Substitutions in a nanobody against a Sphingomonas acetyltransferase

The target is an acetyltransferase from an unclassified Sphingomonas, possibly one domain of it: MRSKGPVRIGRGTFLGYGSRILTGVTLGEGCVVGANAVVNRSFPAYSMIAGIPARRIKAFNLASGEWEAVGD

The binder, a nanobody numbered sequentially along its chain, starts as: QVQLQESGGGVVGPGGSLRLACAFSGRTDDIRILAWFRQTPGEERDFVAAISWGGTVLSYGDFVEGRFTITRDNAKNTVNLQMNFLKPEDTADYYCAAYDLNPARAPYRYWGQGTQVTVSS

A model of the two together, with the target as the first chain:
């Protein structure tokens, strides 16, 4: 299966060394992509993203100023 | 490095409104989040509101209950807090703060000196 369309990377997003963002993916503002991650879907602003395939492992909480684990 | 200066504090009656402004200057390239906090003497500071640099994400403290609105004015390099329906419990020093999202650093490293808001009967 294939993704199509442009890649869009939000303001302030950090892409770790060796990460790959597939076509059609949009990353929101302020994301952090882990080294060597393969990002095959879009993620909202202030997501920490890692793995193959990439998953959101943390989200930034503006109130606390901390990155918090997601899924709990 | 980054300087933050609050203004707009004052005295107002219950139900009144005030508009706070935070002017930021200096080296802002790394700043990603701008926020307002408040503090009464002898207590820990409370989170009031935050806005991302891009303006796409907003957060408010629970006590705000829709009464306050945070906005960013790119042309004036300010972050503003419109406060409506003020209550006596909103009386506090209000501080502007900024965070660069560096996970190796403490959150909200940069702070202004505060502006006093007093809501009196």
């Amino acid at each position: 299966m294939r993704s199509k369309g442009p890649v869009r990377i939000g303001r302030g997003t950090f892409l770790g060394y060796g990460s790959r963002i597939l076509t059609g993916v949009t990353l929101g503002e302020g994301c952090v992509v882990g080294a060597n991650a393969v990002v095959n879907r879009s993620f909202p602003a202030y997501s920490m993203i890692a793995g193959i395939p990439a998953r959101r492992i943390k989200a930034f909480n503006l109130a606390s100023g901390e990155w918090e684990a997601v899924g709990d | 490095q980054v300087q933050l200066q609050e203004s707009g504090g004052g005295v107002v009656g219950p139900g009144g409104s005030l508009r706070l402004a935070c002017a930021f200057s200096g080296r802002t390239d790394d700043i990603r989040i701008l926020a307002w906090f408040r503090q009464t003497p002898g207590e820990e500071r409370d989170f009031v509101a935050a806005i991302s640099w891009g303006g796409t994400v907003l957060s408010y403290g629970d006590f705000v209950e829709g009464r306050f609105t945070i906005t960013r004015d790119n042309a004036k390099n300010t972050v503003n807090l419109q406060m409506n329906f003020l209550k006596p419990e909103d009386t506090a020093d209000y501080y502007c703060a900024a965070y660069d999202l560096n996970p190796a650093r403490a959150p909200y490293r940069y702070w202004g000196q505060g502006t006093q808001v007093t809501v009196s009967s």

All structures and binding effects here are inferred by computation, not observed.

For Y99R, P103V and Y108R in CDR3, the model expects binding to fall. Originally, Tyr99 lies against target Phe60 and Gly65, Tyr108 hydrogen-bonds to the backbone of target Leu62, and Pro103 has no steady partner. The mutant cannot be placed reliably, so the cause is unclear. The starting sequence remains the working design.

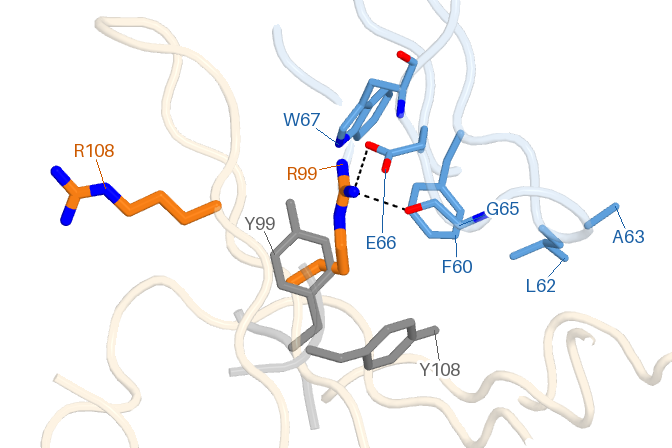
Y99R and Y108R near target Phe60, Leu62 and Gly65, with old side chains gray, new ones orange and target residues blue. Each close-up shows one of several predicted models, with close polar atoms joined by dashes; the description keeps to bonds found in a majority of the models.

After G54P and T56W in CDR2, the binder is predicted to bind more loosely. Gly54, through its backbone, and Thr56 both hydrogen-bond to target Glu29. Proline lacks a backbone NH and tryptophan lacks a hydroxyl, which may matter, though the mutant's placement is uncertain. Both are dropped.

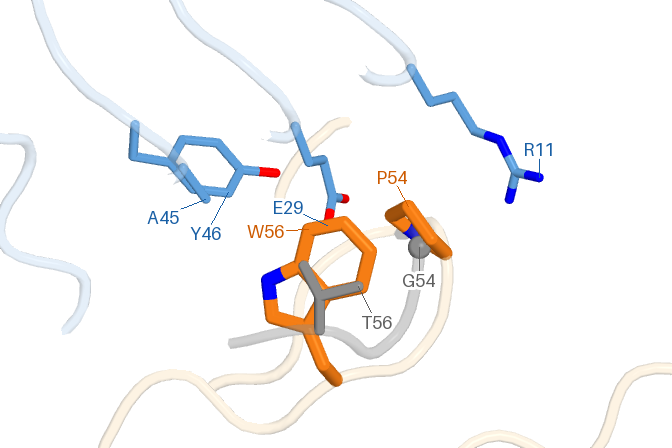
G54P and T56W, laid onto the earlier design's pose, near target Arg11 and Glu29.

Together, I33Y, S52N and G54E are expected to leave affinity about intact. The binder shifts, and Tyr33 in CDR1 adds target Phe60 to isoleucine's partners, Tyr46 and Leu62. Asn52 loses serine's hydrogen bond to target Glu29, while Glu54 forms a salt bridge with target Arg11 but sits near the like-charged Glu29. Gains and losses seem to cancel, and the working design stands.

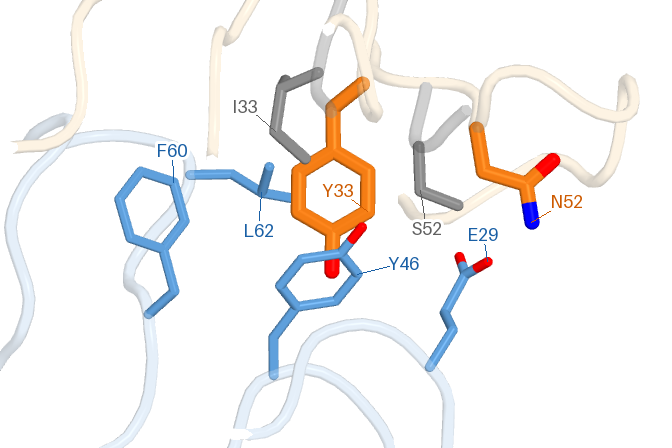
I33Y and S52N with target Glu29, Tyr46, Phe60 and Leu62.

In terms of predicted binding, I33V, G55Y and Y99K make the binder inferior to the working design. Valine shortens a side chain touching target Tyr46 and Leu62, tyrosine adds bulk near target Glu29, and lysine brings charge beside target Phe60. No dependable arrangement emerges to separate these effects, and none is kept.

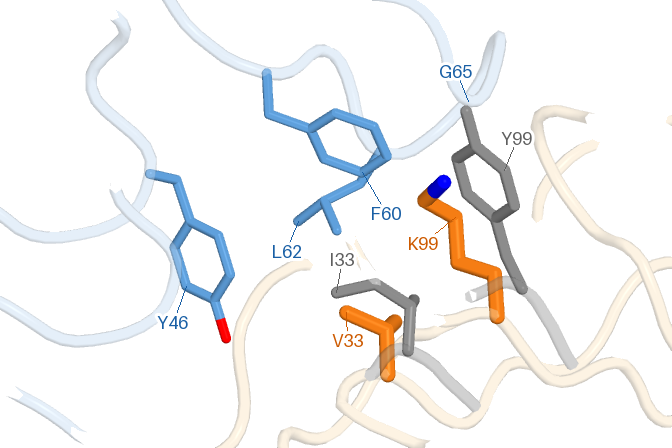
I33V and Y99K near target Tyr46, Phe60, Leu62 and Gly65.

As far as binding goes, G54R, G55A and T56P are predicted to be detrimental. Replacing both glycines and adding proline probably restricts the CDR2 turn that meets target Glu29, but the model settles on no clear complex. This mutant is discarded.

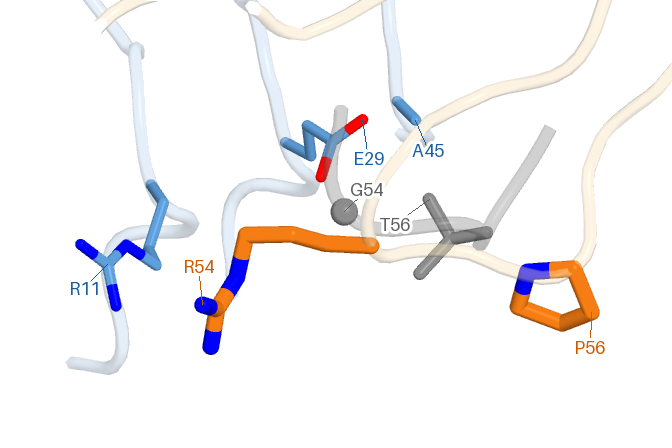
G54R and T56P near target Arg11, Glu29 and Ala45.

If R32M and Y108K were made, binding would be expected to improve greatly. In CDR1, Met32 retains arginine's contact with target Gly12 and backbone hydrogen bond to Tyr46, and also rests against target Arg11 and Tyr46. Lys108 gives up tyrosine's bond to target Leu62 and finds no steady partner. Binder Phe37 and Leu58 gain nonpolar contacts, while Gly54 and Thr56 release target Glu29. Better packing may explain the gain, though neither substitution can be credited alone. This becomes the working design.

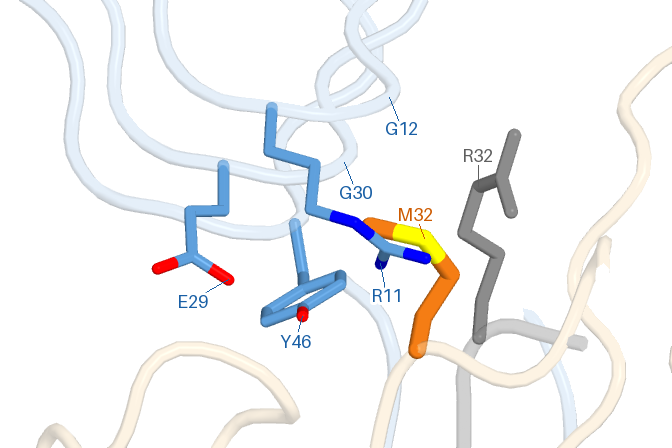
R32M with target Arg11, Gly12 and Tyr46.

For L58F, P103A and P107I, the model expects binding to hold. Phe58 only grazes target Leu62, and Ile107 loosens proline's contact with target Phe60 and Trp67. Ala103 adds target Val32 to Phe14, and the CDR1 backbone gains hydrogen bonds to target Arg11, perhaps compensating. The working design is unchanged.

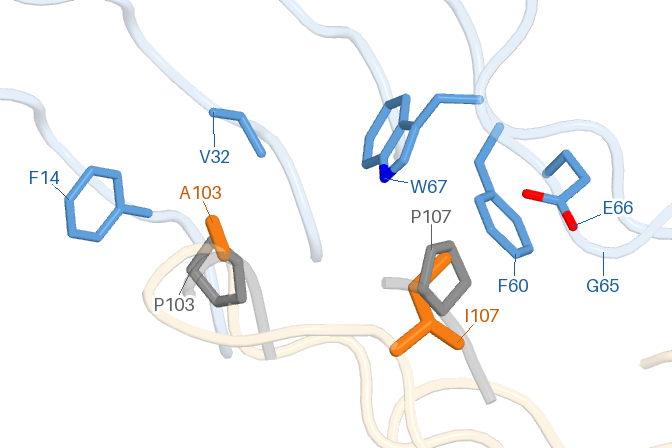
P103A and P107I with target Phe14, Val32, Phe60 and Trp67.

After I31E and P107W, the binder is predicted to bind much more loosely. Glu31 touches target Gly12 but loses Ile31's backbone bond to target Arg11. The bulky Trp107 keeps target Trp67 and trades Phe60 for Val32 and Met48. Binder Met32 loses its hold on target Arg11, Gly12 and the Tyr46 backbone, suggesting that CDR1 is unseated. Neither is retained.

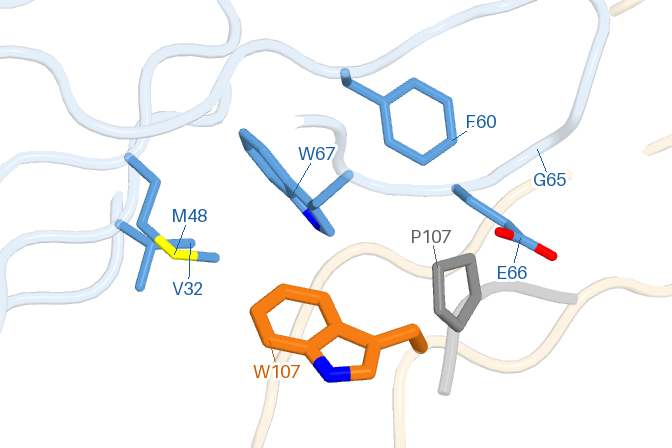
P107W with target Val32, Met48, Phe60 and Trp67.

Y99L and R109Q are expected to lower affinity sharply. In the working design, Tyr99 touches target Phe60 and hydrogen-bonds to the Leu62 backbone, while Arg109 in CDR3 bonds to the backbone of target Ala63 and Ser64. Leucine has no polar group and glutamine has less reach, but the mutant's position is too uncertain to confirm either explanation. Both are rejected.

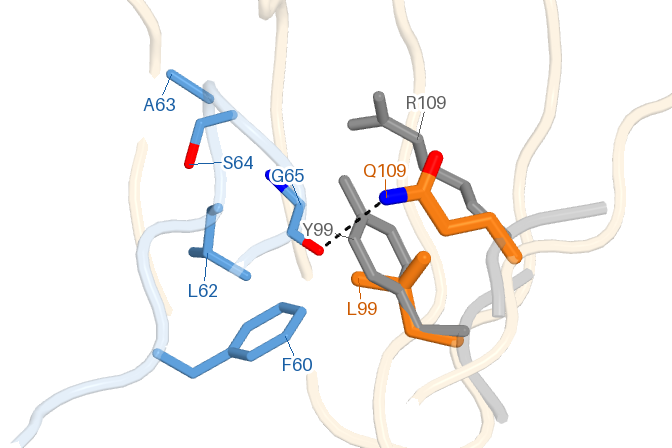
Y99L and R109Q near target Phe60, Leu62, Ala63 and Ser64.

With I33F and W53Y, the binder is inferior to the working design in modelled binding. Phe33 meets the same target residues as isoleucine (Tyr46, Phe60 and Leu62), and Tyr53, like tryptophan, lies against target Arg11. Only binder Met32's contact with Arg11 disappears, which hardly explains the decline. The pair is set aside.

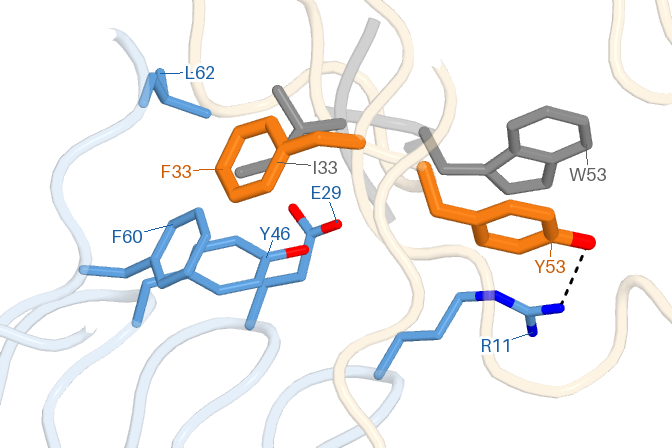
I33F and W53Y with target Arg11, Tyr46, Phe60 and Leu62.

For binding, Y99H, L101F and R109Y are computed to be detrimental. In CDR3, Phe101 extends leucine's contacts with target Tyr46 and Phe60 to Gly30 and Trp67. His99 bonds to the backbone of target Gly65 instead of Leu62, and Tyr109 to that of Leu62 instead of Ala63 and Ser64. Binder Pro107 loses target Phe60, so the added bulk may displace existing packing. None goes forward.

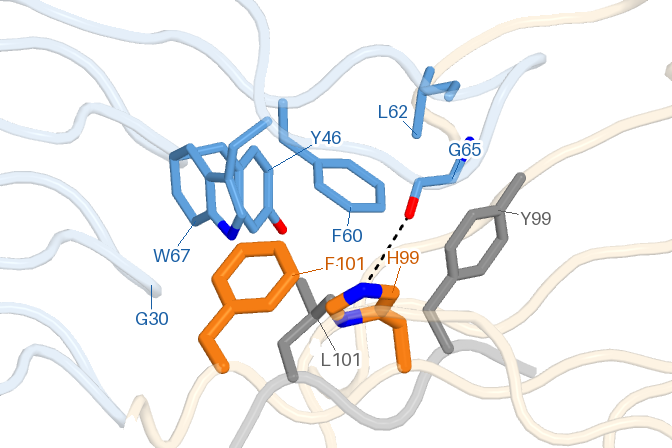
Y99H and L101F with target Tyr46, Phe60, Gly65 and Trp67.

If I33F and P107W were combined, binding would be expected to suffer. Phe33 again gains no partner, and Trp107 again leaves target Phe60, reaching Met48. Hydrogen bonds from binder Ser52 to target Glu29 and from Arg109 to target Ala63 vanish, perhaps because the larger rings disturb the fit. Both are dropped.

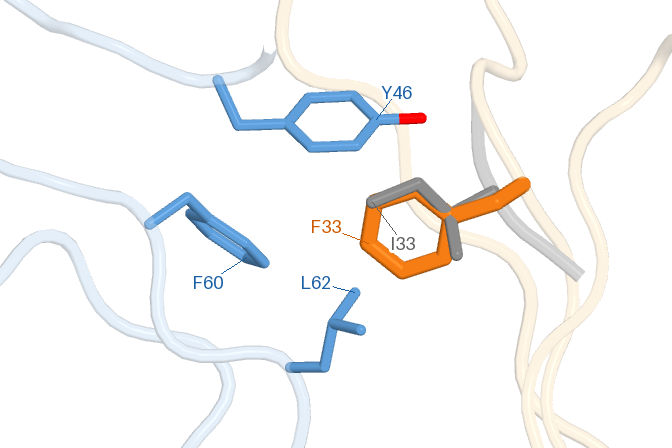
I33F with target Tyr46, Phe60 and Leu62.

For Y99F and R109V, the model expects binding to fall steeply. Phe99 touches target Phe60 and Leu62 but lacks the hydroxyl for a hydrogen bond, and the short, nonpolar Val109 has no lasting contact. Framework Phe37 and Phe47 both lose target Ala63, suggesting a weaker grip on that loop. The working design stands.

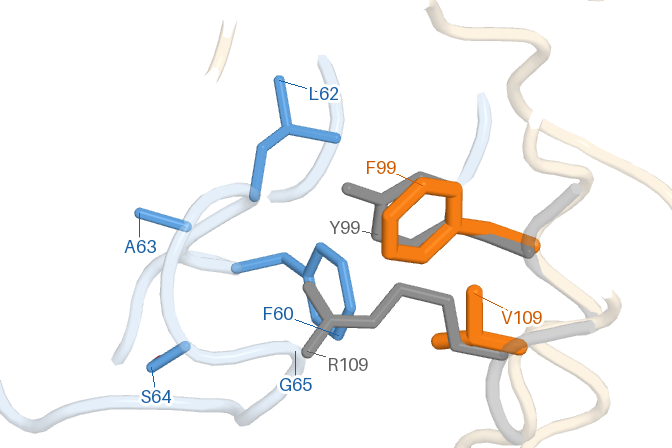
Y99F and R109V near target Phe60, Leu62, Ala63 and Ser64.

After M32Q, Y99D and A104S, the binder is predicted to bind more tightly. Gln32 keeps target Gly12 and the backbone bond to Tyr46 but loses methionine's other contacts. Ser104 in CDR3, like alanine, has no steady partner. Asp99 still touches target Phe60, while the bond to the Leu62 backbone passes to binder Arg109, which releases target Ser64. Binder Thr56 regains target Glu29. Tyrosine's own hydrogen bond thus appears replaceable, and all three enter the working design.

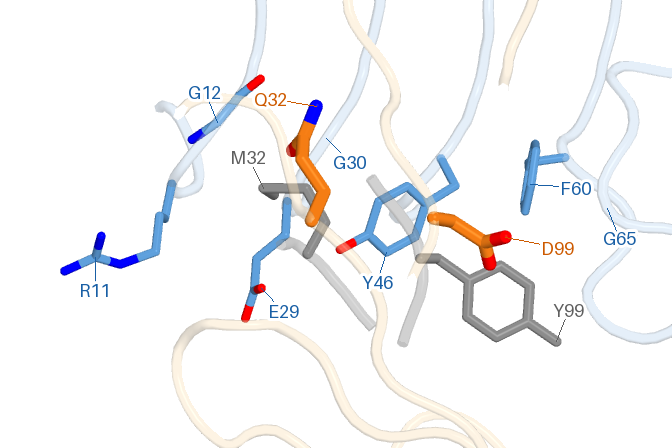
M32Q and Y99D with target Gly12, Tyr46 and Phe60.

Q32R and W53I are expected to raise affinity. The restored Arg32 keeps the backbone bond to target Tyr46 and leans on that residue instead of Gly12. Ile53, like the tryptophan it replaces, only brushes the target. Around it, binder Ser52 meets target Tyr46 and the Gly54 and Thr56 backbones bond to target Glu29, although Leu58 loses its contacts. A smaller residue may let this turn settle, but the pair is not separated. Both are carried forward.

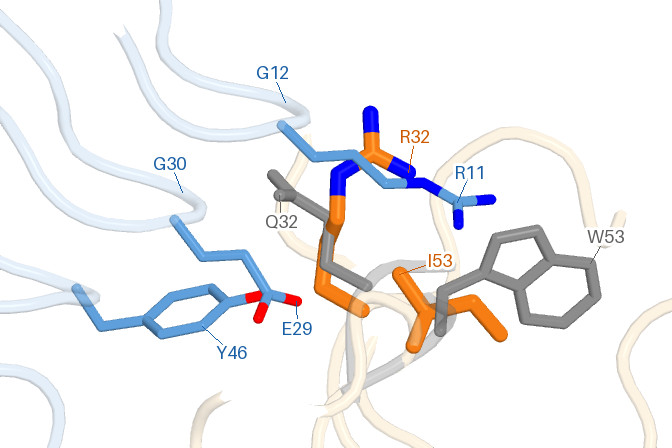
Q32R and W53I with target Arg11, Glu29 and Tyr46.

In terms of predicted binding, I33L and S52T make the binder far inferior to the working design. Leu33 no longer reaches target Leu62. Thr52 keeps the hydrogen bond to target Glu29 but leaves Tyr46, and the backbone bonds from Gly54 and Thr56 disappear. Even conservative changes of shape seem able to upset this fit, and neither is kept.

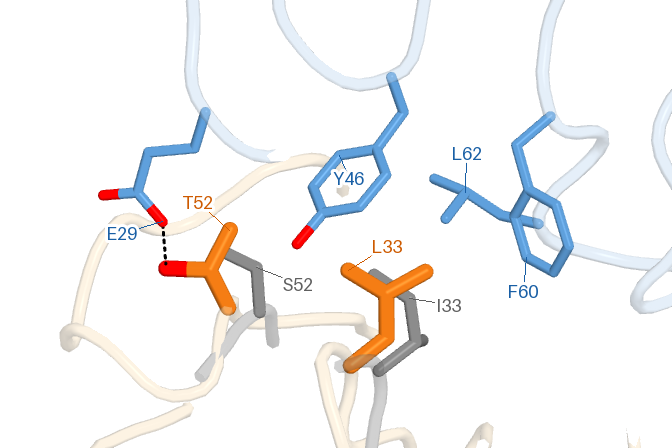
I33L and S52T with target Glu29, Tyr46, Phe60 and Leu62.

As far as binding goes, G54S and D99E are predicted to be strongly detrimental. Ser54 hydrogen-bonds to target Glu29, but the backbone bonds from positions 54 and 56 are lost. Glu99 has only a glancing contact with target Phe60, suggesting that matching aspartate's charge may not suffice. Both are discarded.

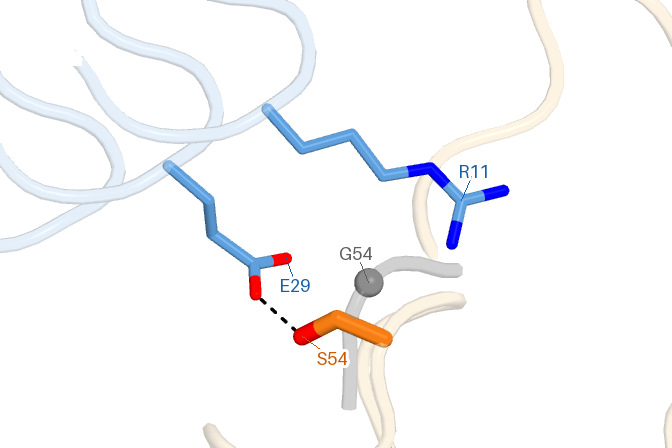
G54S with target Arg11 and Glu29.

If T56N, S59M and D99I were made, predicted binding would be severely compromised. Asn56 forfeits threonine's hydrogen bonds to target Glu29. Ile99 keeps target Phe60, but binder Arg109 moves from the backbone of target Leu62 and Ala63 to Ser64. Met59 in CDR2 meets those two residues more fully than serine, apparently without repaying the polar losses. None is adopted.

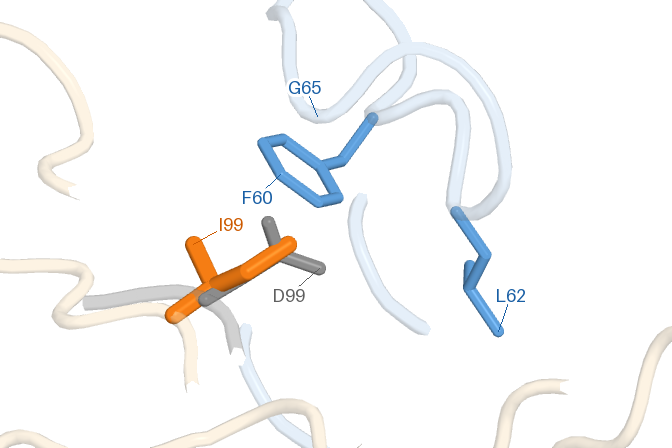
D99I with target Phe60, Leu62 and Gly65.

The best design overall carries W53I, Y99D, A104S and Y108K, with Arg32 restored. It has a confidently modelled interface and is predicted to bind far better than the start: QVQLQESGGGVVGPGGSLRLACAFSGRTDDIRILAWFRQTPGEERDFVAAISIGGTVLSYGDFVEGRFTITRDNAKNTVNLQMNFLKPEDTADYYCAADDLNPSRAPKRYWGQGTQVTVSS

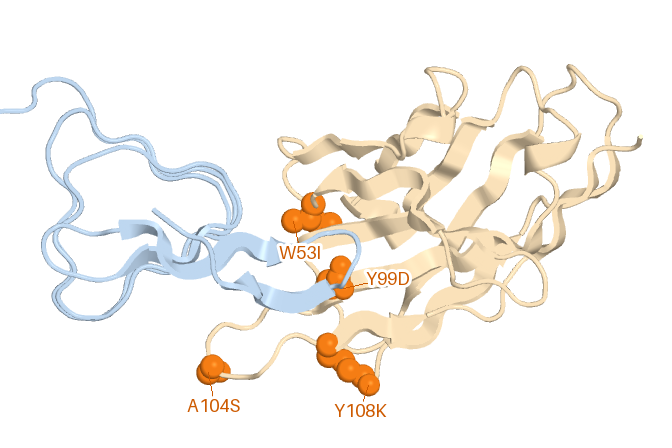
The final complex, with the target pale blue, the binder pale orange and side chains that differ from the start as orange spheres.

The predictions favor a nonpolar surface over target Tyr46, Phe60, Leu62 and Ala63, supplied by binder Ile33, Phe37, Phe47, Ala50, Val57 and Leu101. Compact prolines at 103 and 107 extend it to target Phe14, Val32 and Trp67. Position 32 bonds to target Tyr46 through the backbone and accepts arginine, methionine or glutamine.

Around this surface, the predictions favor small residues facing target Glu29 (Ser52, Gly54 and Thr56), and a long hydrogen-bond donor, Arg109, for the backbone of target Leu62 and Ala63. Short, acidic Asp99 accompanies that arrangement, while Ile53, Ser104 and Lys108 make little or no direct contact. The model disfavors mutants with proline in the CDR2 turn, phenylalanine, leucine or valine at 33, tryptophan at 107, positive or purely nonpolar side chains at 99, or a replacement for Arg109. Since the substitutions come in groups, these preferences are inferences from combinations.